# A nanobody against a DsbA family oxidoreductase

The target was a DsbA family oxidoreductase from Nocardioides. Its site comprised an exposed strand, the loop that follows it, and neighboring helices.

Target sequence: MIIDIWADVAHLDSYLAKVAWESALAEWEHSDDVQIVWHSYQVDRPSTYDAHRLLHLAGTTGRGDVARELMMKSFVTEEESSTDRAVLLRLAGEAGLDPAAAEALLDSDEHGYDVRVDEATAAQIGFAEAPYLVIDRKYGVGGAQPTAVYLSALNYARDHENETPEERTASACGGACGSCGCGA

Starting nanobody: QVQLQESGGGLVQAGGSLRLSCAASGTTIGINWMGWYRQAPGKERELVAGINSDGSTDYADSVKGRFTISRDNAKNTVYLQMNSLKPEDTAVYYCAVRPAIIDLLDPNKLYWGQGTQVTVSS

The two are predicted to dock like this:
């Protein structure tokens, strides 16, 4: 099961969703079968672009989850600036990134393409609320949700994992019509 | 496939009460937003009451204090208790669901019941 998550590290609802989602995974009996892919998304101003570029760098060395936790605590809980170079370099160091690599990133556009691809993918999905979660490229959950909703989404996706696109579109016909043609 | 079936409509005198029921299938109401809408002849469909997954509720100003939305997750059913009914409450009442879990192949974001008629006589 592959979970794609679009979130912003300076966004309160993105942080609340992360907490609720992690609680869902800790409780869910099939959590060992889950792979999570985090994607960059920017909700508000000031920009989190450089923070997200550092997150992509952190991901290349398996430090993505640590870096994300540190950034969300800094920007959401402690209200530190997401555009402050000294804050960004401190968080990168605390996450275990090479200081020289982090400094070189901030002096360039390294990983800028990765941020823009994530945002372009979000635009193609066209979700109205961030954060946004997609399960197996089939099911979406928008906005910050309680743990129970994320658990229900995990169970739903597992219970329907073998449905064909035809079976899914038959269900999407929108109710009690006598055929999928729904002739109005 | 999501299906909603309303019941409990009918004719009632002004000042009376009715309880509408909406039985859901193909979705779990406890994780979804559920709502009641109404449509009087020649008017647009309007939201009357909504209930979120966390149990928080919202009401149209015209029904506050008279109507109560509730749900029974074990029966997968949502209710609208309508007290102190007025002739202005006469409409077709529709149950609606906004699923928390959206199938990305499904273009619909709201599912509707067939409606139940409520008529309040003076």
């Amino acid at each position: 099961m592959i979970i794609d998550i679009w979130a912003d590290v300076a966004h309160l609802d993105s942080y609340l969703a992360k907490v609720a989602w992690e609680s869902a995974l800790a409780e869910w009996e099939h959590s060992d079968d889950v792979q999570i892919v985090w994607h960059s998304y920017q909700v508000d101003r000031p920009s989190t672009y450089d923070a997200h570029r550092l997150l992509h760098l952190a991901g290349t060395t398996g430090r993505g989850d640590v870096a994300r936790e540190l950034m969300m605590k800094s920007f959401v809980t402690e209200e530190e600036s997401s555009t402050d170079r000294a804050v960004l370099l401190r968080l990168a160091g605390e996450a275990g990134l090479d200081p020289a690599a982090a400094e070189a990133l901030l002096d360039s556009d390294e990983h800028g393409y990765d941020v823009r691809v994530d945002e372009a993918t979000a635009a193609q999905i066209g979700f109205a609320e961030a954060p946004y979660l997609v399960i197996d490229r089939k099911y979406g959950v928008g906005g910050a949700q309680p743990t129970a909703v994320y658990l229900s989404a995990l169970n739903y996706a597992r219970d329907h994992e073998n449905e064909t696109p035809e079976e899914r579109t038959a269900s999407a016909c929108g109710g009690a019509c006598g055929s999928c043609g729904c002739g109005a | 496939q999501v299906q909603l079936q309303e019941s409990g409509g009918g004719l009632v005198q002004a000042g009376g009460s009715l309880r509408l029921s909406c039985a859901a299938s193909g979705t779990t109401i406890g994780i979804n937003w559920m709502g009641w809408y109404r449509q009087a002849p020649g008017k647009e469909r309007e939201l009357v009451a909504g209930i979120n997954s966390d149990g928080s509720t919202d009401y149209a100003d015209s029904v506050k204090g008279r109507f109560t939305i509730s749900r029974d997750n074990a029966k997968n059913t949502v209710y609208l208790q309508m007290n102190s009914l007025k002739p202005e409450d006469t409409a077709v009442y529709y149950c609606a669901v906004r699923p928390a879990i959206i199938d990305l192949l499904d273009p619909n974001k709201l599912y509707w019941g067939q409606g139940t008629q409520v008529t309040v006589s003076s």

All structures and binding effects described here were predicted by computation, not measured in a laboratory. Each variant was made from the baseline, meaning the best design up to that point. Numbering is sequential along each chain and follows no antibody scheme.

## CDR3 and its surroundings

The first variant combined S53A, I101V, D103S and D106L. Binder S53 had grazed the target loop, I101 had nestled against target Y139, S152, A153 and Y156, D103 had formed a salt bridge with target R168, and D106 had rested on target A172. Against the baseline, predicted binding was far worse. No reliable pose emerged, though the smaller side chain at 101 and the lost charge at 103 were plausible causes.

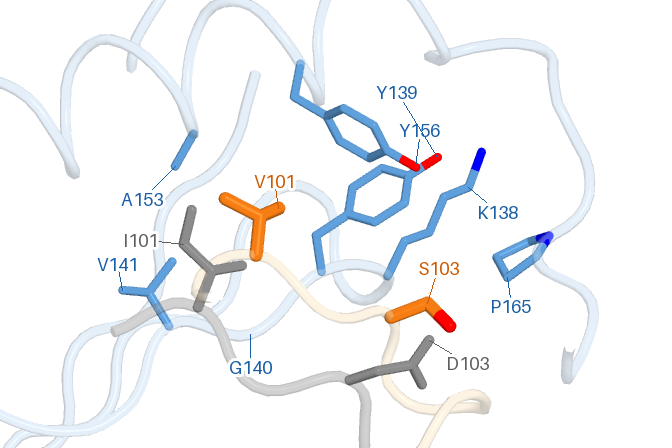
I101V and D103S near target Y139, A153 and Y156, with old side chains gray, new ones orange and target residues blue. Dashes in these pictures mark polar contacts in a single prediction; the description keeps to bonds found in a majority of the models.

Next came I31N, I102L, D106S and Y111L. Binder I31, D106 and Y111 had lain against target S152, A172 and G174 respectively, while I102 shared a backbone hydrogen bond with target G140. With these edits, the binder was predicted to grip less well. It could not be placed with confidence, leaving the cause open.

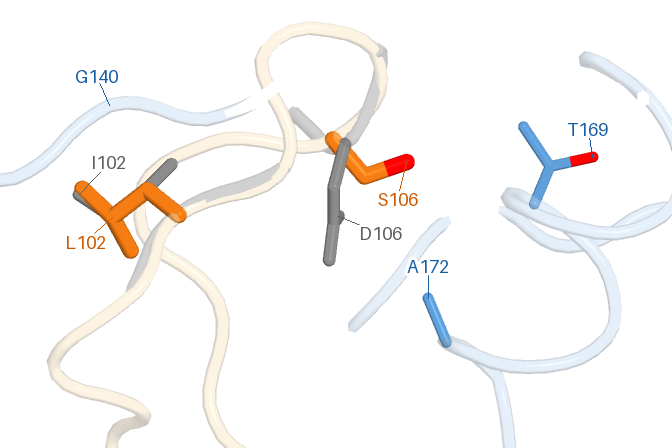
I102L and D106S beside target G140, T169 and A172.

D103E and N108S changed the binder's partner for target R168 and a residue that had brushed target A172 and G174. Predicted affinity decreased sharply, and the pose was uncertain. Glutamate keeps aspartate's charge, so preserving that charge was evidently not enough.

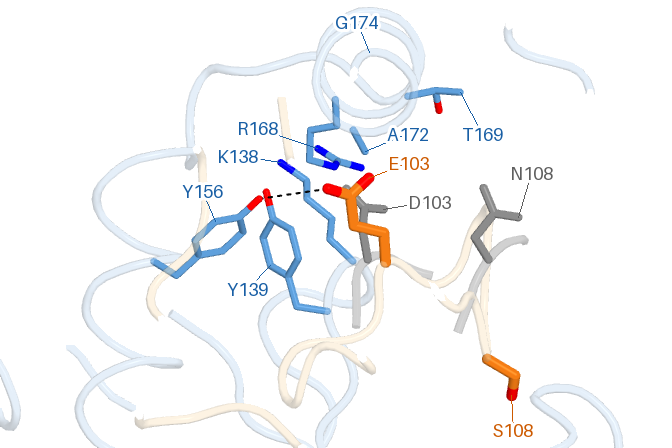
D103E and N108S near target Y139, R168, A172 and G174.

S53N, A100S, I101P and D106Y revisited three positions and added binder A100, which had lightly touched target G140, V141 and V149. The set weakened modelled binding and gave no dependable pose. Proline restricts the backbone and may have distorted CDR3, but it was not tested alone.

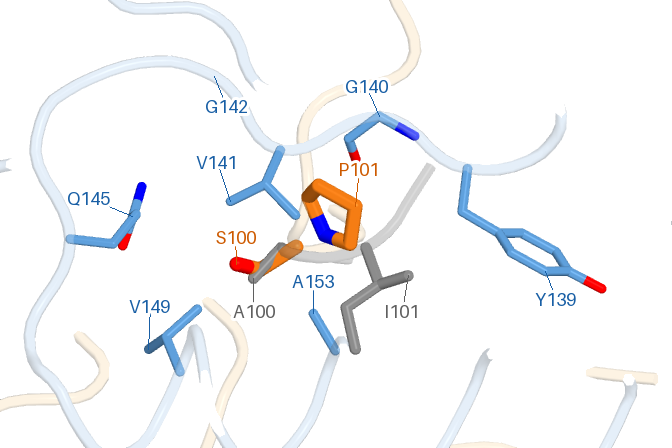
I101P and A100S laid onto the earlier pose, near target Y139, G140 and V149.

Another variant carried I101N, D103V, L104F and L105W. Binder L104 had sat against target V134, K138 and Y139, bonding backbone to backbone with K138, and L105 had covered target P165, R168 and T169. For predicted binding, the combination was highly detrimental. Without a trustworthy pose, crowding by the aromatic rings and loss of the salt bridge were only candidate explanations.

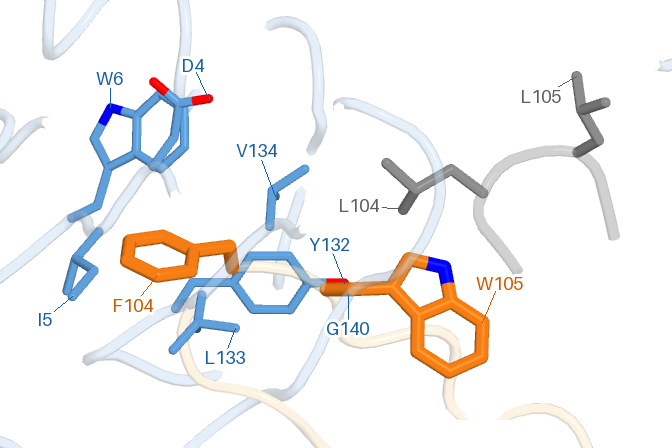
L104F and L105W laid onto the earlier pose, near target Y132, V134 and G140.

I31W and L104E replaced the binder side chains lying on target S152 and beside target V134. The computed result was far worse than the baseline, with no settled pose. Burying a carboxylate among nonpolar groups is costly, although the bulky tryptophan could also have contributed.

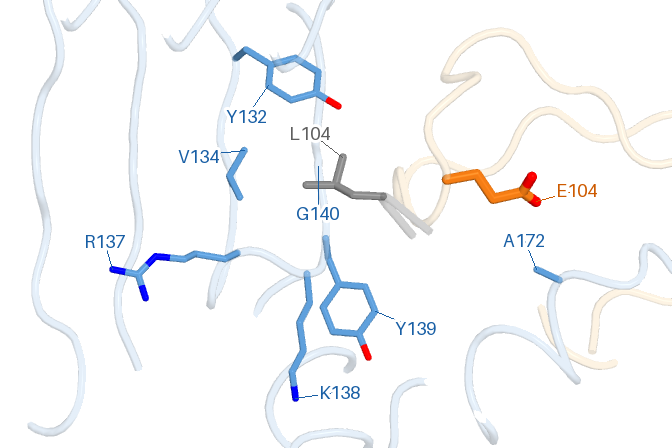
L104E laid onto the earlier pose, among target V134, K138 and Y139.

I101Q and Y111N altered the binder's contacts with the target patch around Y139 and Y156 and with target G174. This binder was expected to hold the target less firmly. Its placement was unclear, but a polar amide may have suited the aromatic patch poorly.

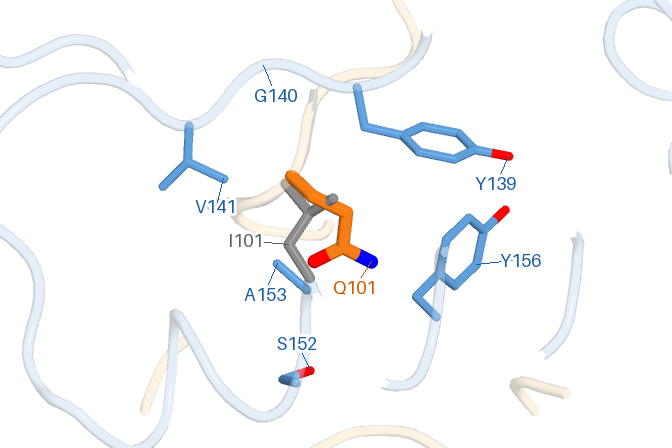
I101Q beside target Y139, S152, A153 and Y156.

## CDR2, CDR3 and the target loop

S53T and A100S changed two light binder contacts, the first with target Q145, P146 and V149, the second with target G140, V141 and V149. Predicted affinity increased, and this variant became the baseline. In a shifted pose, T53 hydrogen-bonded to target Q145 and pressed on P146 and V149, while S100 still made only glancing contact. Threonine offers a methyl group alongside its hydroxyl, which probably suited this mixed surface, though neither edit was isolated.

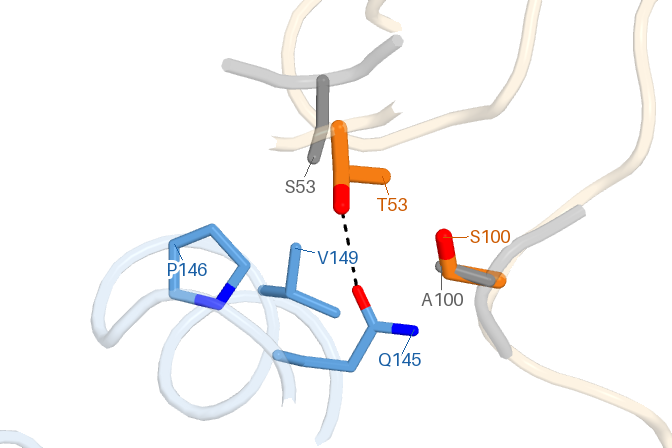
S53T and A100S with target Q145, P146 and V149.

S100F, L104V, L105D and L110W followed. Binder S100 had skimmed the target strand, L104 and L105 had leaned on the strand and a helix, and L110 had no lasting contact. These edits greatly weakened predicted binding. No pose was convincing, but shortening one leucine and replacing the other with an acid may have removed useful nonpolar packing.

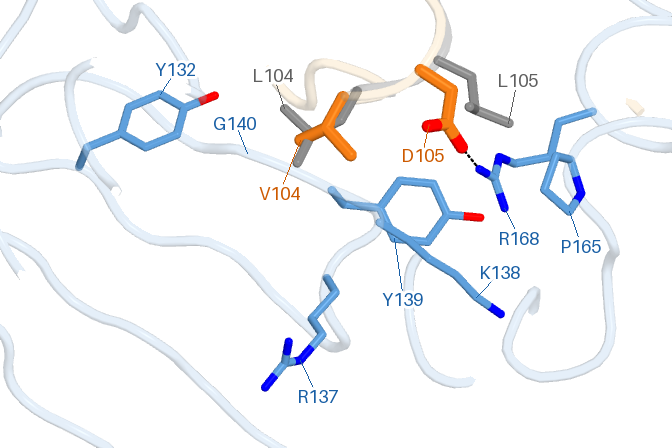
L104V and L105D near target K138, Y139, P165 and R168.

D54Y changed a single binder residue that had only grazed target P146. For modelled binding it was strongly beneficial, and it joined the baseline. The pose shifted, with Y54 lying across target A144, Q145 and P146 and hydrogen-bonding to the backbones of A144 and Q145. Tyrosine's broad ring and polar tip likely let it both cover the loop and bond to it.

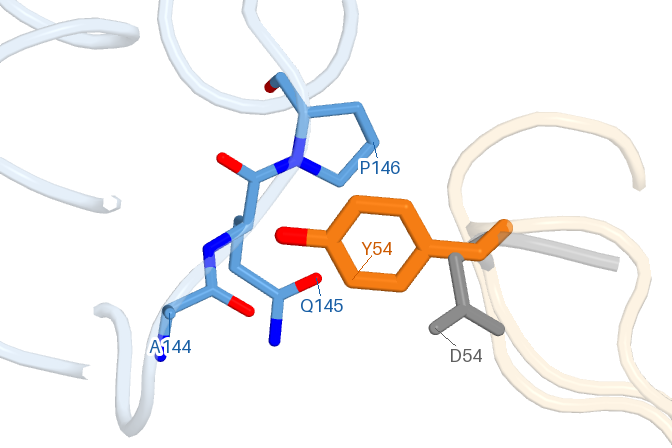
D54Y against target A144, Q145 and P146.

## CDR1, CDR3 and the target helices

G30S, I31L, I102V and K109R came together. Binder G30 and K109 had lacked steady contacts, I31 had touched target V149 and S152, and I102 had bonded to the backbone of target G140. The prediction was better than the baseline, so all four were carried forward. L31 now lay on target A148 and V149, V102 kept the backbone bond, and S30 stayed free. R109 rested on target A172 and hydrogen-bonded to its backbone, while binder D106 lost its contact there. The gain could not be assigned to any one edit.

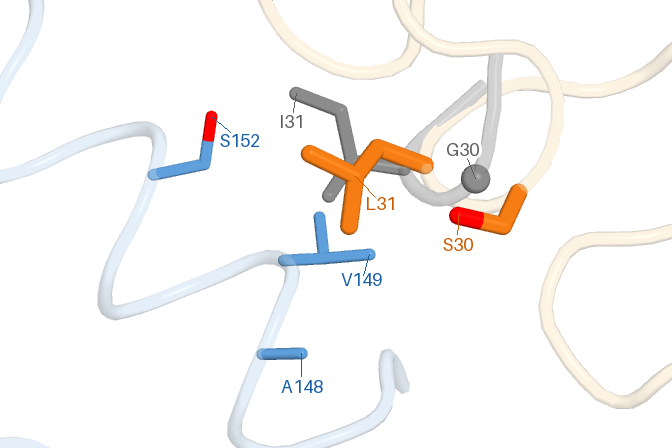
I31L and G30S near target A148, V149 and S152.

R109K then reverted the arginine that had bonded to target A172. The binder was predicted to grip about equally well, and the baseline kept R109. Lysine scarcely reached A172, suggesting that the hydrogen bond was worth little and that the preceding gain came from the other edits.

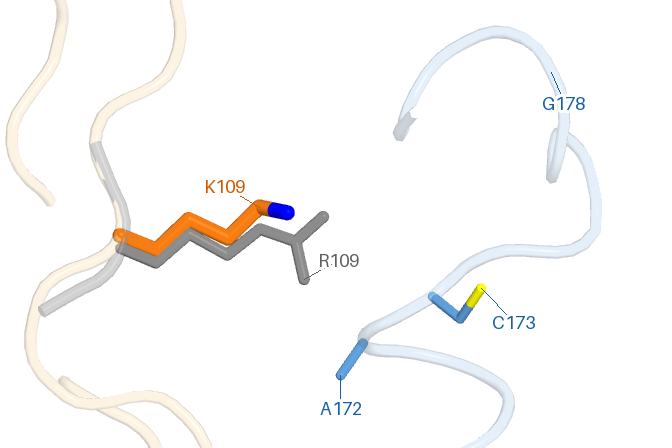
R109K beside target A172, C173 and G178.

## The target loop, strand and salt bridge

T53A, Y54T, D103S and R109Q altered the binder's contacts with the target loop, R168 and A172. Computed affinity fell steeply. The pose moved: A53 and T54 touched only target P146, S103 merely brushed target K138, and Q109 had no stable partner. Losing the loop hydrogen bonds and the salt bridge together probably explained the fall.

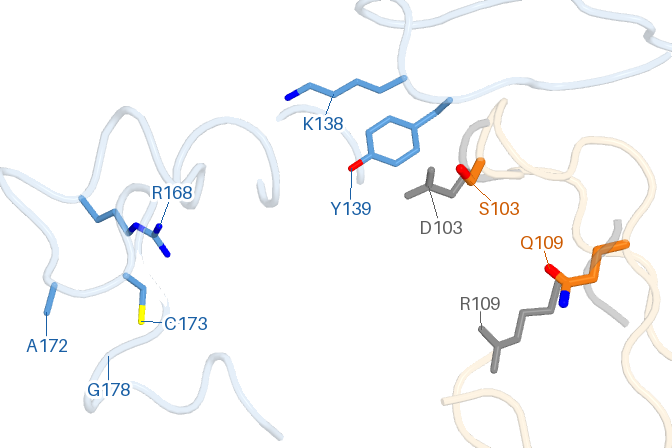
D103S and R109Q near target K138, Y139, R168 and A172.

T53I and Y54T changed just the binder pair that had covered target A144 to P146. They markedly weakened predicted binding. I53 kept only target P146, T54 had no steady contact, and binder I101 lost target Y156. With the salt bridge residue unedited, this pointed to the importance of the CDR2 pair itself.

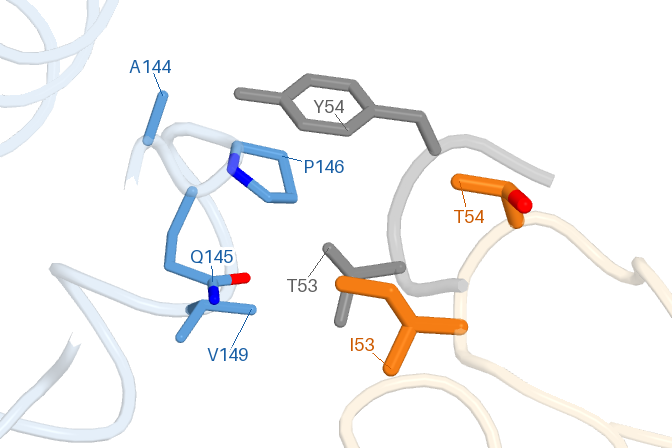
T53I and Y54T with target A144, Q145, P146 and V149.

I101F, V102Y, D103R and R109I replaced binder residues that had met the target's Y139 patch, G140, R168 and A172 respectively. The predicted effect on binding was detrimental. In a shifted pose, F101 lost target Y139, Y102 kept its backbone bond, I109 made only faint contact, and binder Y54 lost its bond to target A144. R103 gained a salt bridge to target E163 but sat close to the positive R168, so repulsion may have offset that gain.

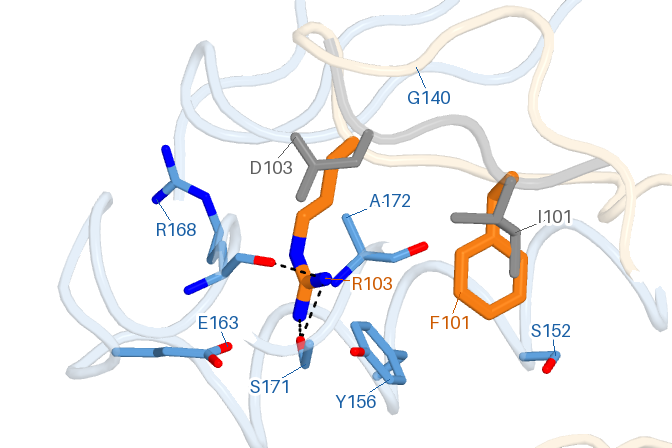
I101F and D103R near target S152, Y156, E163 and R168.

Y54D reverted the binder tyrosine that had spanned target A144, Q145 and P146. Relative to the baseline, modelled binding was worse. Aspartate again only brushed P146, supporting the inference that this position needed tyrosine's reach and surface.

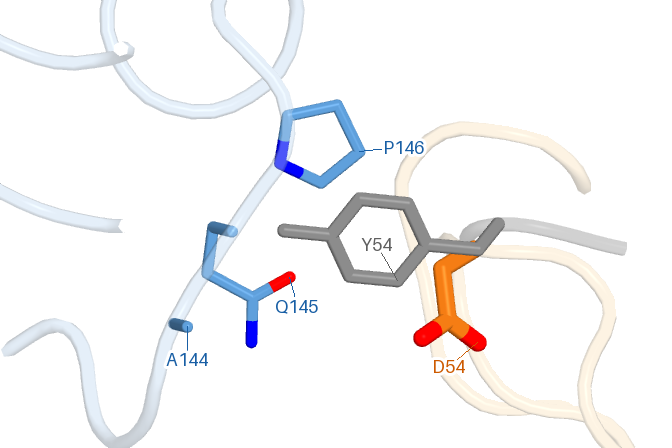
Y54D beside target A144, Q145 and P146.

Y54I, S100I, V102T and L105H changed binder contacts with the target loop, the strand around G140 and the helix around R168. This binder was predicted to grip far less well. No credible pose was available to explain why, although losing Y54 had accompanied poorer predictions before.

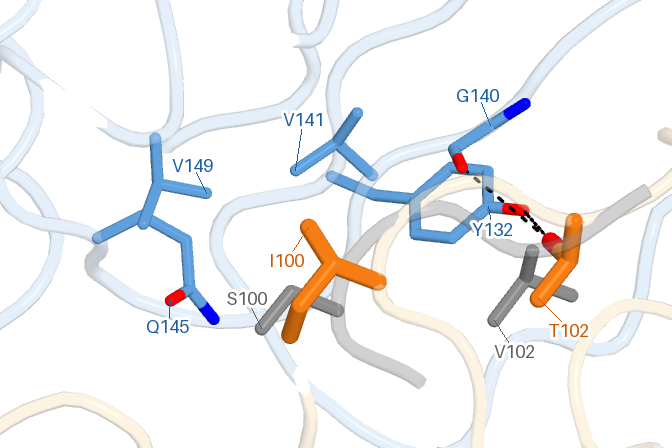
S100I and V102T near target G140, V141, Q145 and V149.

D103E, on its own, lengthened the binder acid that had lain on target Y139 and paired with R168. Predicted affinity decreased. E103 kept both contacts and binder V102 gained packing on target G140, but L105 lost target R168 and R109 lost target A172. The extra methylene may have preserved the salt bridge at the cost of displacing nearby residues.

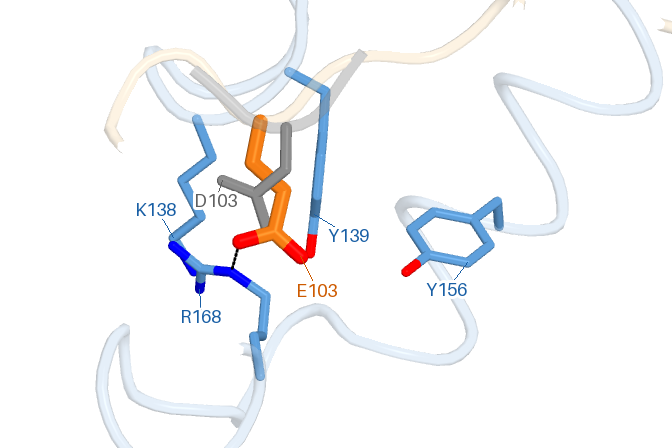
D103E with target K138, Y139, Y156 and R168.

## The whole interface

The best design carried G30S, I31L, S53T, D54Y, A100S, I102V and K109R. It was predicted to bind far better than the starting nanobody, with a confidently modelled interface.

Final sequence: QVQLQESGGGLVQAGGSLRLSCAASGTTISLNWMGWYRQAPGKERELVAGINTYGSTDYADSVKGRFTISRDNAKNTVYLQMNSLKPEDTAVYYCAVRPSIVDLLDPNRLYWGQGTQVTVSS

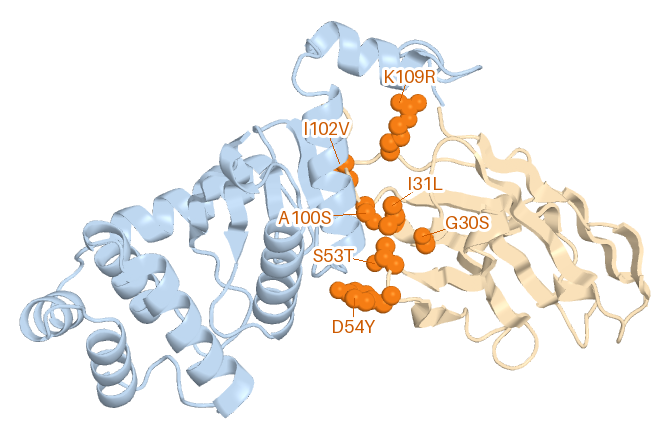
The final complex, with the target pale blue, the binder pale orange and side chains that differ from the start as orange spheres.

In CDR2, the predictions favored a small hydroxyl-bearing threonine at binder position 53 and, most clearly, a tyrosine at 54 to cover and hydrogen-bond to the target loop. In CDR3, they favored aliphatic side chains at 101, 104 and 105 and a short acid at 103 facing target R168, with the backbones of 102 and 104 bonded to the target strand. The aliphatic preferences, like leucine at 31, rested on combined edits and were less certain. Position 109 accepted either arginine or lysine.

The predictions argued against small side chains at 54 and against lengthening the acid at 103. More tentatively, they disfavored removing or reversing that charge, and placing polar or bulky aromatic groups at 101, 104 and 105.